# Redesigning a minibinder against a Se/S carrier protein-like domain, mutation by mutation

The target here is a putative Se/S carrier protein-like domain-containing protein from Desulfosporosinus, possibly just one domain of it. The binder is a 94-residue minibinder. The structures and the binding effects below are all computed estimates, and only experiments could confirm them.

Target sequence: MESSELYFAIFFTTSGAIRFNRFLRNNNIVAEVKPVPRNISTSCAVGVEFYYKGDLSMLLIQDIKQLYNIKSNQYILKYAKSH

Starting binder sequence: PGIFEFPPGSEGEQFKFTPDELADVSFKFPDGSILELSKEFKDKIKKDKDLKIGVIWYIEDDPDDPDIKYNILLIVIYDKNGNATMYEFKKKIQ

The two are predicted to dock like this:
């Protein structure tokens, strides 16, 4: 019963977001570049929304700044890169 | 009227525009193609001088045919309250 979960990834740069979006799409993962919600403090204007099923550690090598799980319109922080 | 040329290697970089600057420009991609924003869109943006505008270019493959590519132009607009709207424009790379 493992279904894909919805995530939102935040990056240090917009170039990072675009590269991650391309990576996901090249691996047949449904992904979309979207503006970062205003209640998430960041200097980067865009992030990546995507559906994923699997070990999150495989994604973290992609230099993600913050990773949120989206459930019931709530953003639940799953990972944040330290200072 | 002007042309903003995306530098080679600038894929994914954010460029900042004022509403007036955005209204006076067409975008030229590294392959030489040009994208012009509609007058309707330009007029809508010019109504609010306080908008903060980011422009991002990248290339995306067609999901059904890997030999077909598009220039993608993202325009991200923040109002004075921080509300964000994003517009996506596509131009096929010939």
């Amino acid at each position: 019963m493992e279904s894909s979960e919805l995530y939102f990834a935040i990056f240090f740069t917009t170039s990072g977001a675009i590269r991650f979006n391309r990576f996901l799409r090249n691996n047949n993962i449904v992904a979309e570049v979207k503006p970062v919600p205003r209640n998430i403090s960041t200097s980067c204007a865009v992030g990546v929304e995507f559906y994923y099923k699997g070990d999150l550690s495989m994604l973290l090598i992609q230099d993600i700044k913050q990773l949120y799980n989206i459930k019931s319109n709530q953003y639940i922080l799953k990972y944040a890169k330290s200072h | 009227p002007g042309i903003f040329e995306f530098p080679p290697g600038s894929e994914g970089e954010q460029f900042k525009f004022t509403p007036d600057e955005l209204a006076d420009v067409s975008f030229k991609f590294p392959d030489g193609s040009i994208l012009e924003l509609s007058k309707e869109f330009k007029d809508k943006i010019k109504k609010d001088k306080d908008l903060k505008i980011g422009v991002i270019w990248y290339i995306e493959d067609d999901p059904d045919d890997p030999d077909i590519k598009y220039n993608i132009l993202l325009i991200v607009i923040y109002d004075k309250n921080g509300n964000a709207t994003m517009y996506e424009f596509k131009k096929k790379i010939q």

## How the starting design sits

The binder lies across a target helix (Thr14 to Arg25), a strand (Val33 to Pro35) and the loops around Arg38 and Ala45. Its own loop at Glu11 to Gln14 meets the start of the helix: Glu11 forms a salt bridge with target Arg22, while the backbones of Gly12 and Gln14 hydrogen-bond to target Thr14 and Ser15. On strand 5, Ile56 and Tyr58 cover target Ile18, and Glu60 pairs with target Arg25. Strands 6 and 7 supply Leu74, Val76, Tyr78, Ala84 and Met86, which rest against target Val33, Lys34, Pro35 and Ala45, and Asn83 hydrogen-bonds to target Arg38.

Each trial below was compared with the current lead, meaning the best design up to that moment.

## Trial 1: Gln14 to Trp with Tyr58 to Val

According to the structural model, Gln14 to Trp together with Tyr58 to Val greatly decreased binding to the target, so the starting design stayed the current lead. Gln14, in the loop, had bonded through its backbone to target Thr14 and lain against it; Tyr58, on strand 5, had covered target Ile18. The variant's placement was too uncertain to read new contacts. Perhaps the bulky Trp fitted poorly or the smaller Val covered less, but the pair can't be separated.

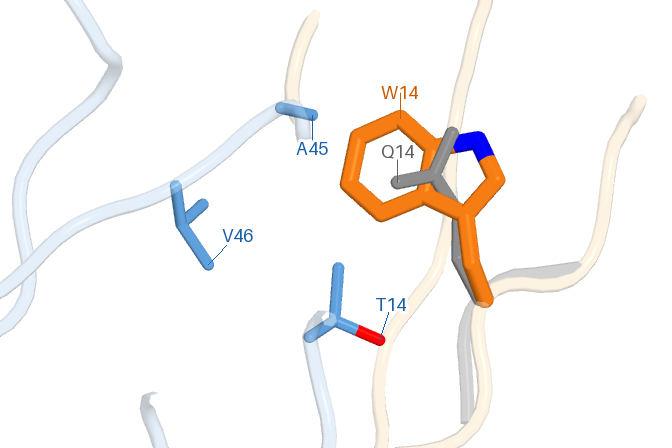
Gln14 to Trp, laid onto the earlier design's pose, with the old side chain in gray, the new one in orange and target Thr14, Ala45 and Val46 in blue. In every panel, a dashed line is a polar contact in that particular model; a bond that most other predictions lack is treated as absent in the text.

## Trial 2: Glu13 to Tyr with Glu60 to Asp

The variant with Glu13 to Tyr and Glu60 to Asp, modelled in complex with the target, was seemingly a much weaker binder, and the lead did not change. Loop residue Glu13 had only grazed target Thr14 and Ser15, whereas Glu60 on strand 5 had made a salt bridge with target Arg25. Asp keeps the negative charge but is shorter, which may have weakened that pairing. The model gave no reliable pose to check this, and Glu13 changed too.

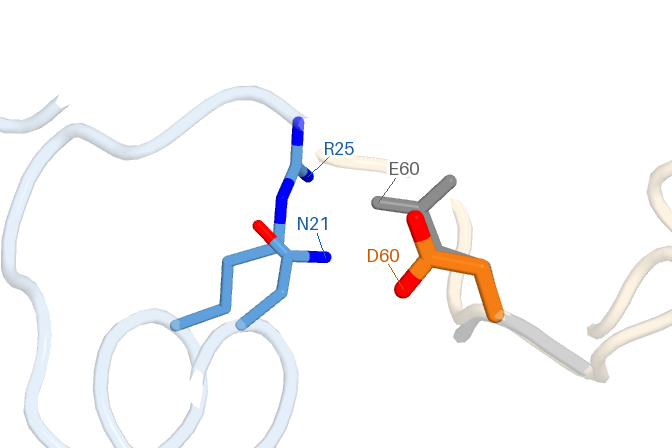
Glu60 to Asp, laid onto the earlier design's pose, with target Asn21 and Arg25.

## Trial 3: Gly12 to Leu

The interface with the target after Gly12 to Leu was plausibly far less stable, so the mutation was dropped. Gly12 sits in the loop against the start of the target helix, where its backbone bonded to target Thr14 and Ser15. No dependable pose emerged for Leu12. A likely reason is size: glycine has no side chain, and Leu puts a bulky one into a close backbone contact.

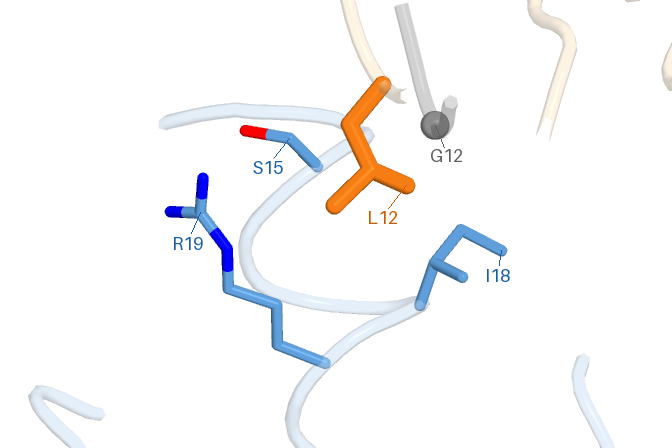
Gly12 to Leu, with target Ser15, Ile18 and Arg19.

## Trial 4: Asn83 to Gln

Binding with Asn83 to Gln was predicted to improve, and this variant became the current lead. Asn83, on strand 7, had hydrogen-bonded to target Arg38. The longer Gln83 held no lasting contact with the target, and Glu60 lost some of its packing against target Arg25. On contacts alone this looks like a loss, so they do not explain the gain.

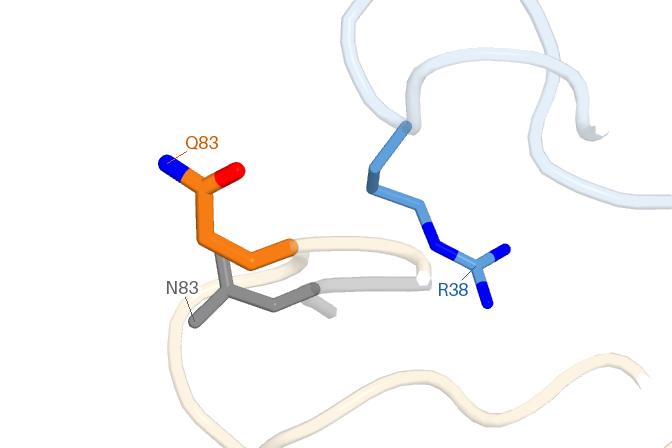
Asn83 to Gln, with target Arg38.

## Trial 5: Glu13 to Leu with Glu60 to Lys

According to the structural model, Glu13 to Leu plus Glu60 to Lys greatly decreased binding to the target, and the Gln83 design remained the lead. Glu60 had been in a salt bridge with target Arg25. Lys60 would set a positive charge facing that positive Arg, so repulsion is a plausible cause. With no trustworthy pose and a second mutation at Glu13, the blame can't be assigned to either one.

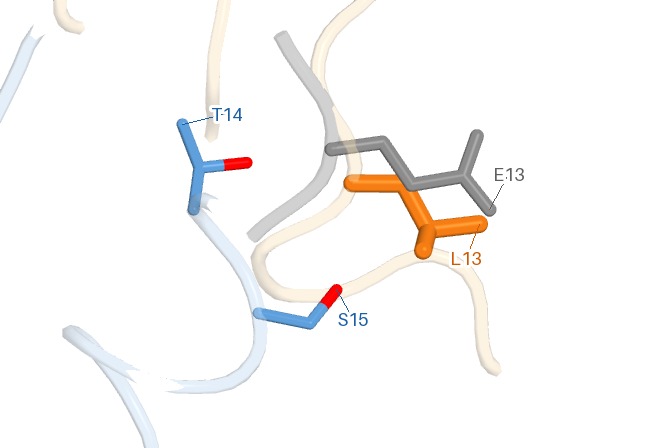
Glu13 to Leu, with target Thr14 and Ser15.

## Trial 6: Gln14 to Glu

The Gln14 to Glu variant, modelled in complex with the target, was seemingly a much weaker binder, and it was not kept. In the lead, the Gln14 side chain hydrogen-bonded to the backbone of target Ser43 and Ala45, and its own backbone bonded to target Thr14. Glu14 kept only a light touch on Thr14. Val76 also came away from target Ala45, and Tyr78 lost its bond to the backbone of target Val36. Glu is nearly the same size as Gln, so its negative charge probably suited this spot poorly.

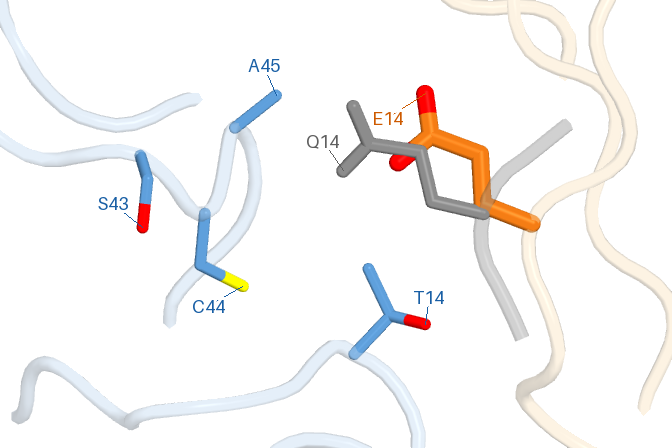
Gln14 to Glu, with target Thr14, Ser43, Cys44 and Ala45.

## Trial 7: Ala84 to Pro

The interface with the target after Ala84 to Pro was plausibly far less stable, leaving the lead as it was. Ala84, on strand 7, had lain against target Pro35. Pro84 met target Ala45 instead, and the Gln14 loop lost its backbone bond to target Thr14 along with its side-chain bond to the backbone of Ala45. The binder seems to have settled differently, giving up more around Gln14 than the proline brought in.

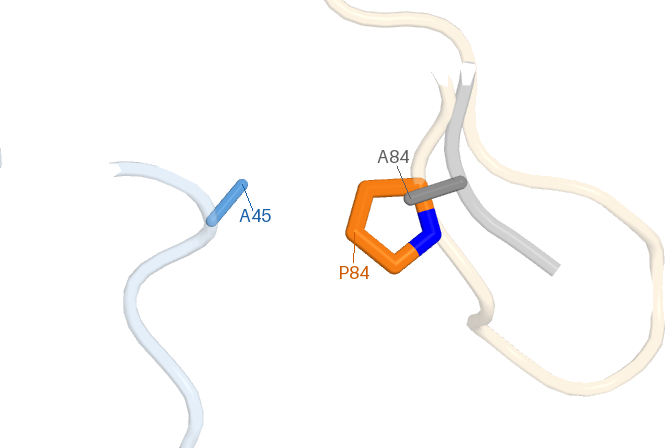
Ala84 to Pro, with the old binder laid onto the new pose, and target Ala45.

## Trial 8: Gly12 to Lys

Binding with Gly12 to Lys was predicted to worsen, though less severely than with Leu at the same position, and the lead held. The loop backbone kept bonds to target Thr14 and Ser15, and the Lys side chain lay over target Ser15, Ile18 and Arg19. It also brought a positive charge close to target Arg22. That repulsion, on top of adding bulk where glycine had none, may have outweighed the extra contact.

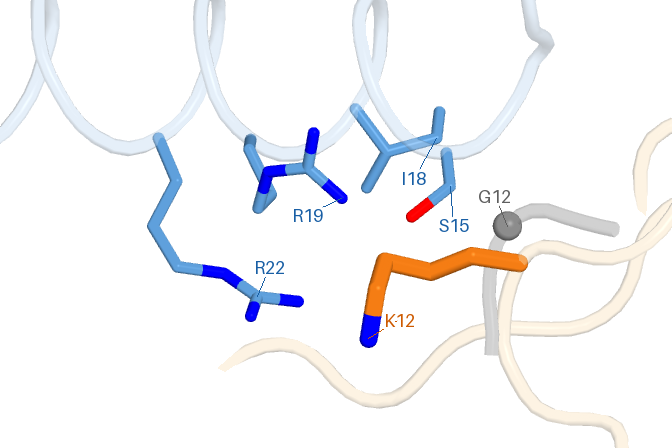
Gly12 to Lys, with target Ser15, Ile18, Arg19 and Arg22.

## Trial 9: Gln14 to Tyr with Tyr58 to Phe

According to the structural model, Gln14 to Tyr along with Tyr58 to Phe greatly decreased binding to the target, so neither was carried forward. Tyr14 still covered target Thr14 and Ala45 but lost the hydrogen bonds Gln14 had made to Thr14, Ser43 and Ala45. Phe58 stayed against target Ile18, as Tyr58 had. The missing polar contacts might be the cause, but with two mutations together that remains open.

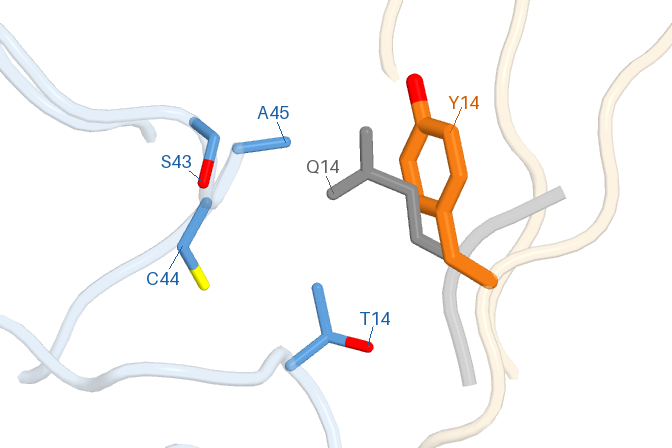
Gln14 to Tyr, with target Thr14, Ser43, Cys44 and Ala45.

## Trial 10: Glu13 to Lys

The Glu13 to Lys variant, modelled in complex with the target, was seemingly a much weaker binder, and the lead stood. The residue itself made only slight contact with target Thr14 and Ser15 before and after. The visible losses were next door: Gln14 gave up its backbone bond to Thr14 and its side-chain bond to the backbone of Ala45, and Val76 left Ala45. Swapping a negative charge for a positive one near an arginine-bearing helix is a reasonable suspect.

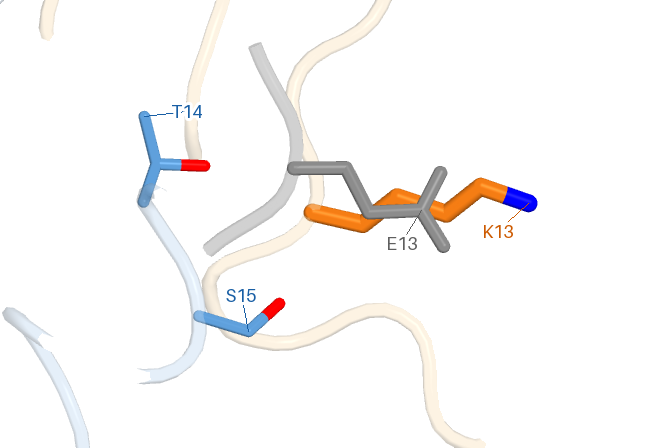
Glu13 to Lys, with target Thr14 and Ser15.

## Trial 11: Lys52 to Gly

The interface with the target after Lys52 to Gly was plausibly more stable, and the mutation joined Gln83 in the current lead. Lys52, on strand 5, had sat near target Arg38, two positive charges side by side. Gly52 made no lasting contact of its own. The gain therefore probably came from removing repulsion rather than from any new interaction.

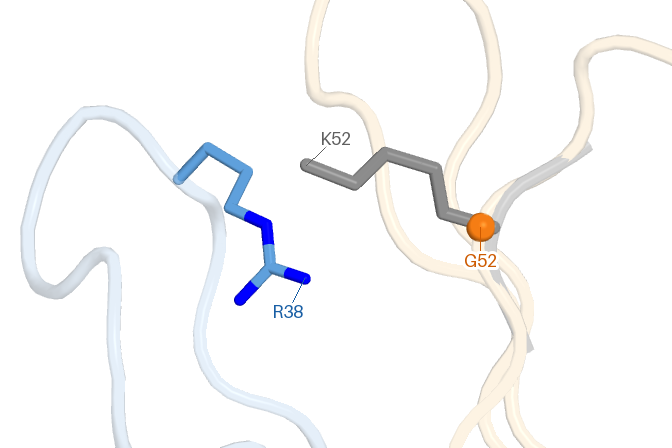
Lys52 to Gly, with target Arg38.

## Trial 12: Glu60 to Asn

Binding with Glu60 to Asn was predicted to worsen greatly, and the lead was unchanged. This was the mutation at Glu60 on its own. Asn is polar but uncharged, so it could not keep the salt bridge with target Arg25. Losing that charge pairing is the simplest explanation, although the model offered no pose firm enough to show what replaced it.

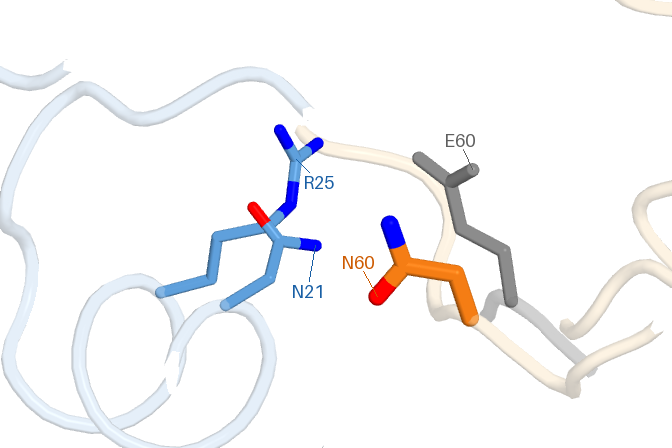
Glu60 to Asn, with target Asn21 and Arg25.

## Trial 13: Gly12 to Ser

According to the structural model, Gly12 to Ser decreased binding to the target, so Gly12 stayed. Even this small side chain cost the loop its backbone bonds to target Thr14 and Ser15, leaving light contact there and at target Ile18. Gln14 swapped its backbone bond to Thr14 for a side-chain one, and Leu74 moved off target Val33. As with Leu and Lys, any side chain here seems to disturb a tight fit.

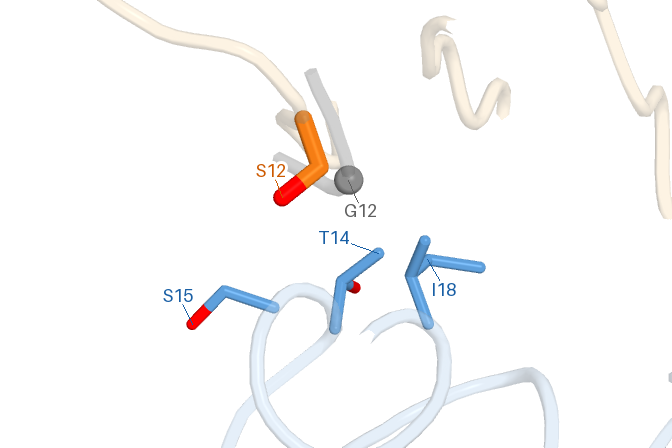
Gly12 to Ser, with target Thr14, Ser15 and Ile18.

## Trial 14: Ala84 to Ile

The Ala84 to Ile variant, modelled in complex with the target, was seemingly a weaker binder, and it was set aside. Ile84 kept target Pro35 and reached target Ala45 as well. In exchange, Gln14 lost its bonds to target Thr14 and to the backbone of Ala45, and Leu74 lost Val33. The larger side chain may have pushed neighbouring contacts out of place.

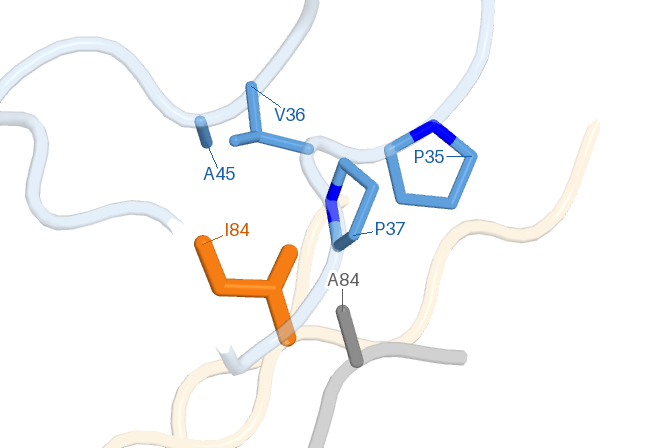
Ala84 to Ile, with target Pro35, Val36, Pro37 and Ala45.

## Trial 15: Lys16 to Glu with Ala84 to Pro

The interface with the target after Lys16 to Glu and Ala84 to Pro was plausibly more stable, and both mutations entered the lead alongside Gln83 and Gly52. Residue 16, on strand 2, had no lasting target contact either way. Pro84 this time rested on target Pro35 and Pro37, and Gln14 gained contact with Ala45 and a bond to the backbone of Ser43. Proline had fared badly in trial 7, but Gly52 was absent then and Glu16 was too, so what rescued it is unresolved.

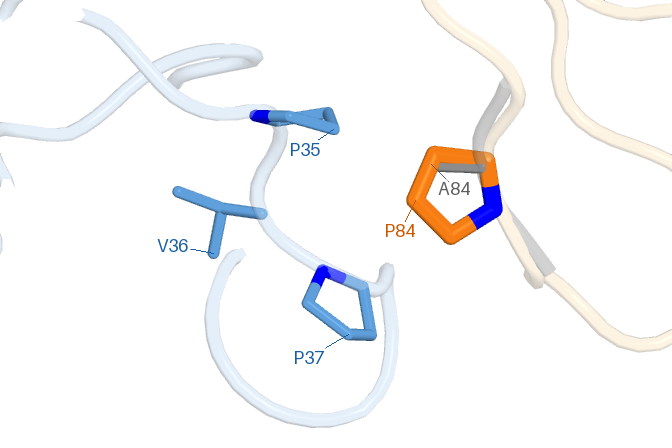
Ala84 to Pro, with target Pro35, Val36 and Pro37.

## Trial 16: Gln14 to Tyr

Binding with Gln14 to Tyr was predicted to hold about level, so the lead kept Gln14. Tyr14 lost the hydrogen bonds to target Thr14, Ser43 and Ala45 but still covered Thr14 and Ala45. Ile56 gained contact with target Val46, and Tyr78 gained a bond to the backbone of Ala45. Those additions may have offset the losses.

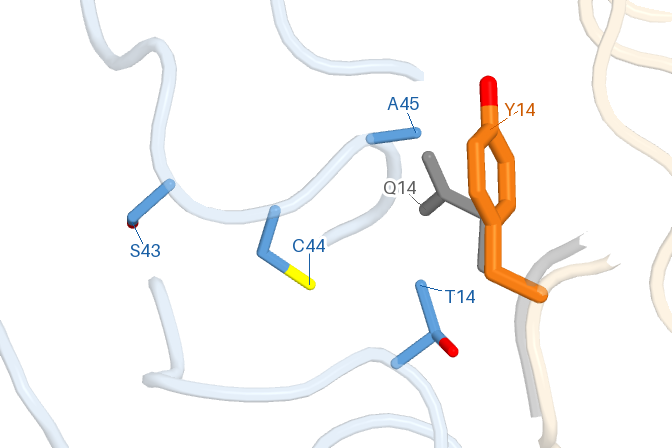
Gln14 to Tyr, with target Thr14, Ser43, Cys44 and Ala45.

## Trial 17: Tyr78 to Phe

According to the structural model, Tyr78 to Phe left binding to the target essentially unaffected, and the lead stayed put. Tyr78, on strand 6, had bonded to the backbone of target Val36 and covered Val36, Pro37, Arg38 and Ala45. Phe78, lacking the hydroxyl, lost that bond and kept only Arg38 and Ala45. The aromatic ring common to both may be what matters most.

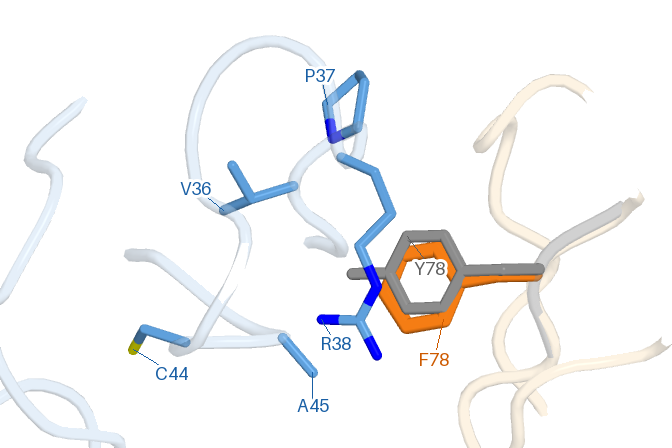
Tyr78 to Phe, with target Val36, Pro37, Arg38, Cys44 and Ala45.

## Trial 18: Glu11 to His

The Glu11 to His variant, modelled in complex with the target, was seemingly no different as a binder, so Glu11 was retained. His11 gave up the salt bridge with target Arg22 for a faint touch on target Ser15 and Ile18, and Leu74 drew away from Val33. Those losses would suggest a weaker interface, so the contacts do not account for the level result.

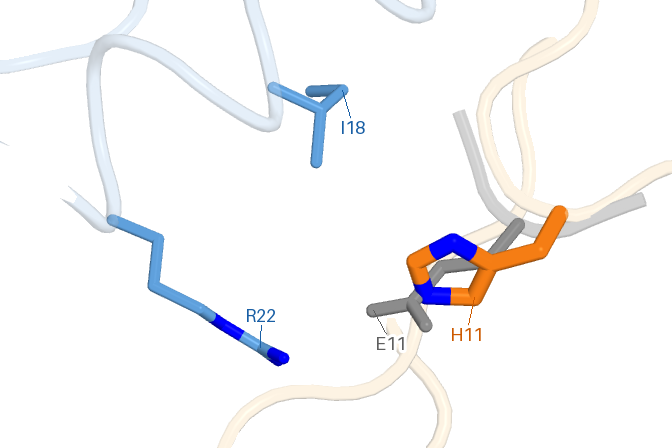
Glu11 to His, with target Ile18 and Arg22.

## The final design

The lead after trial 15 was the overall best: Lys16 to Glu, Lys52 to Gly, Asn83 to Gln and Ala84 to Pro. It was predicted to bind far better than the starting design.

Final binder sequence: PGIFEFPPGSEGEQFEFTPDELADVSFKFPDGSILELSKEFKDKIKKDKDLGIGVIWYIEDDPDDPDIKYNILLIVIYDKNGQPTMYEFKKKIQ

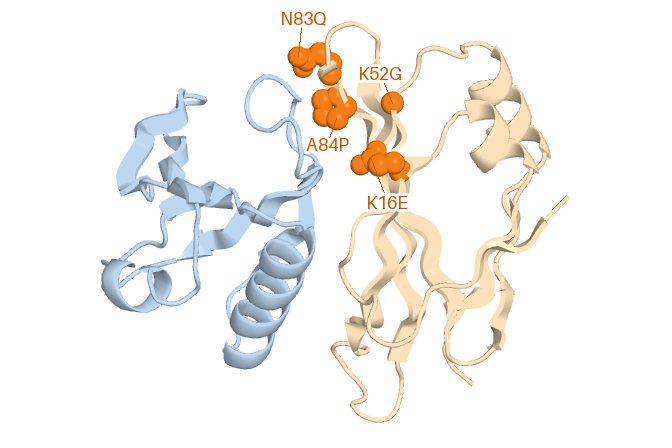
The whole final complex, with the target in pale blue, the binder in pale orange and the side chains that differ from the start as orange spheres.

## What this target wants from a binder

The predictions favor a close-fitting loop at the start of the target helix. Position 12 should stay glycine, since Ser, Lys and Leu were all predicted to weaken binding. Position 14 wants a neutral side chain that can cover target Thr14 and Ala45: Gln did this, Tyr matched it in the later lead, and Glu did not. Lys at 13 is best avoided; Tyr and Leu there were tried only alongside changes at 60.

Target Arg25 favors Glu at position 60. Asn alone was predicted to be much worse, and Asp and Lys failed in combinations. Near target Arg38, the predictions favor leaving out positive charge, as at position 52. The salt bridge from Glu11 to target Arg22 looks sensible but appeared dispensable.

Around target Pro35 to Ala45, an aromatic residue at 78 suits the surface, with or without its hydroxyl. Position 84 depends on context: Pro was favored only with Glu16 and Gly52 present, and Ile was not favored. Gln at 83 helped for reasons the contacts do not reveal. Overall, the predictions favor protecting the loop's fit over adding bulk, because new contacts often came at the expense of those around Gln14.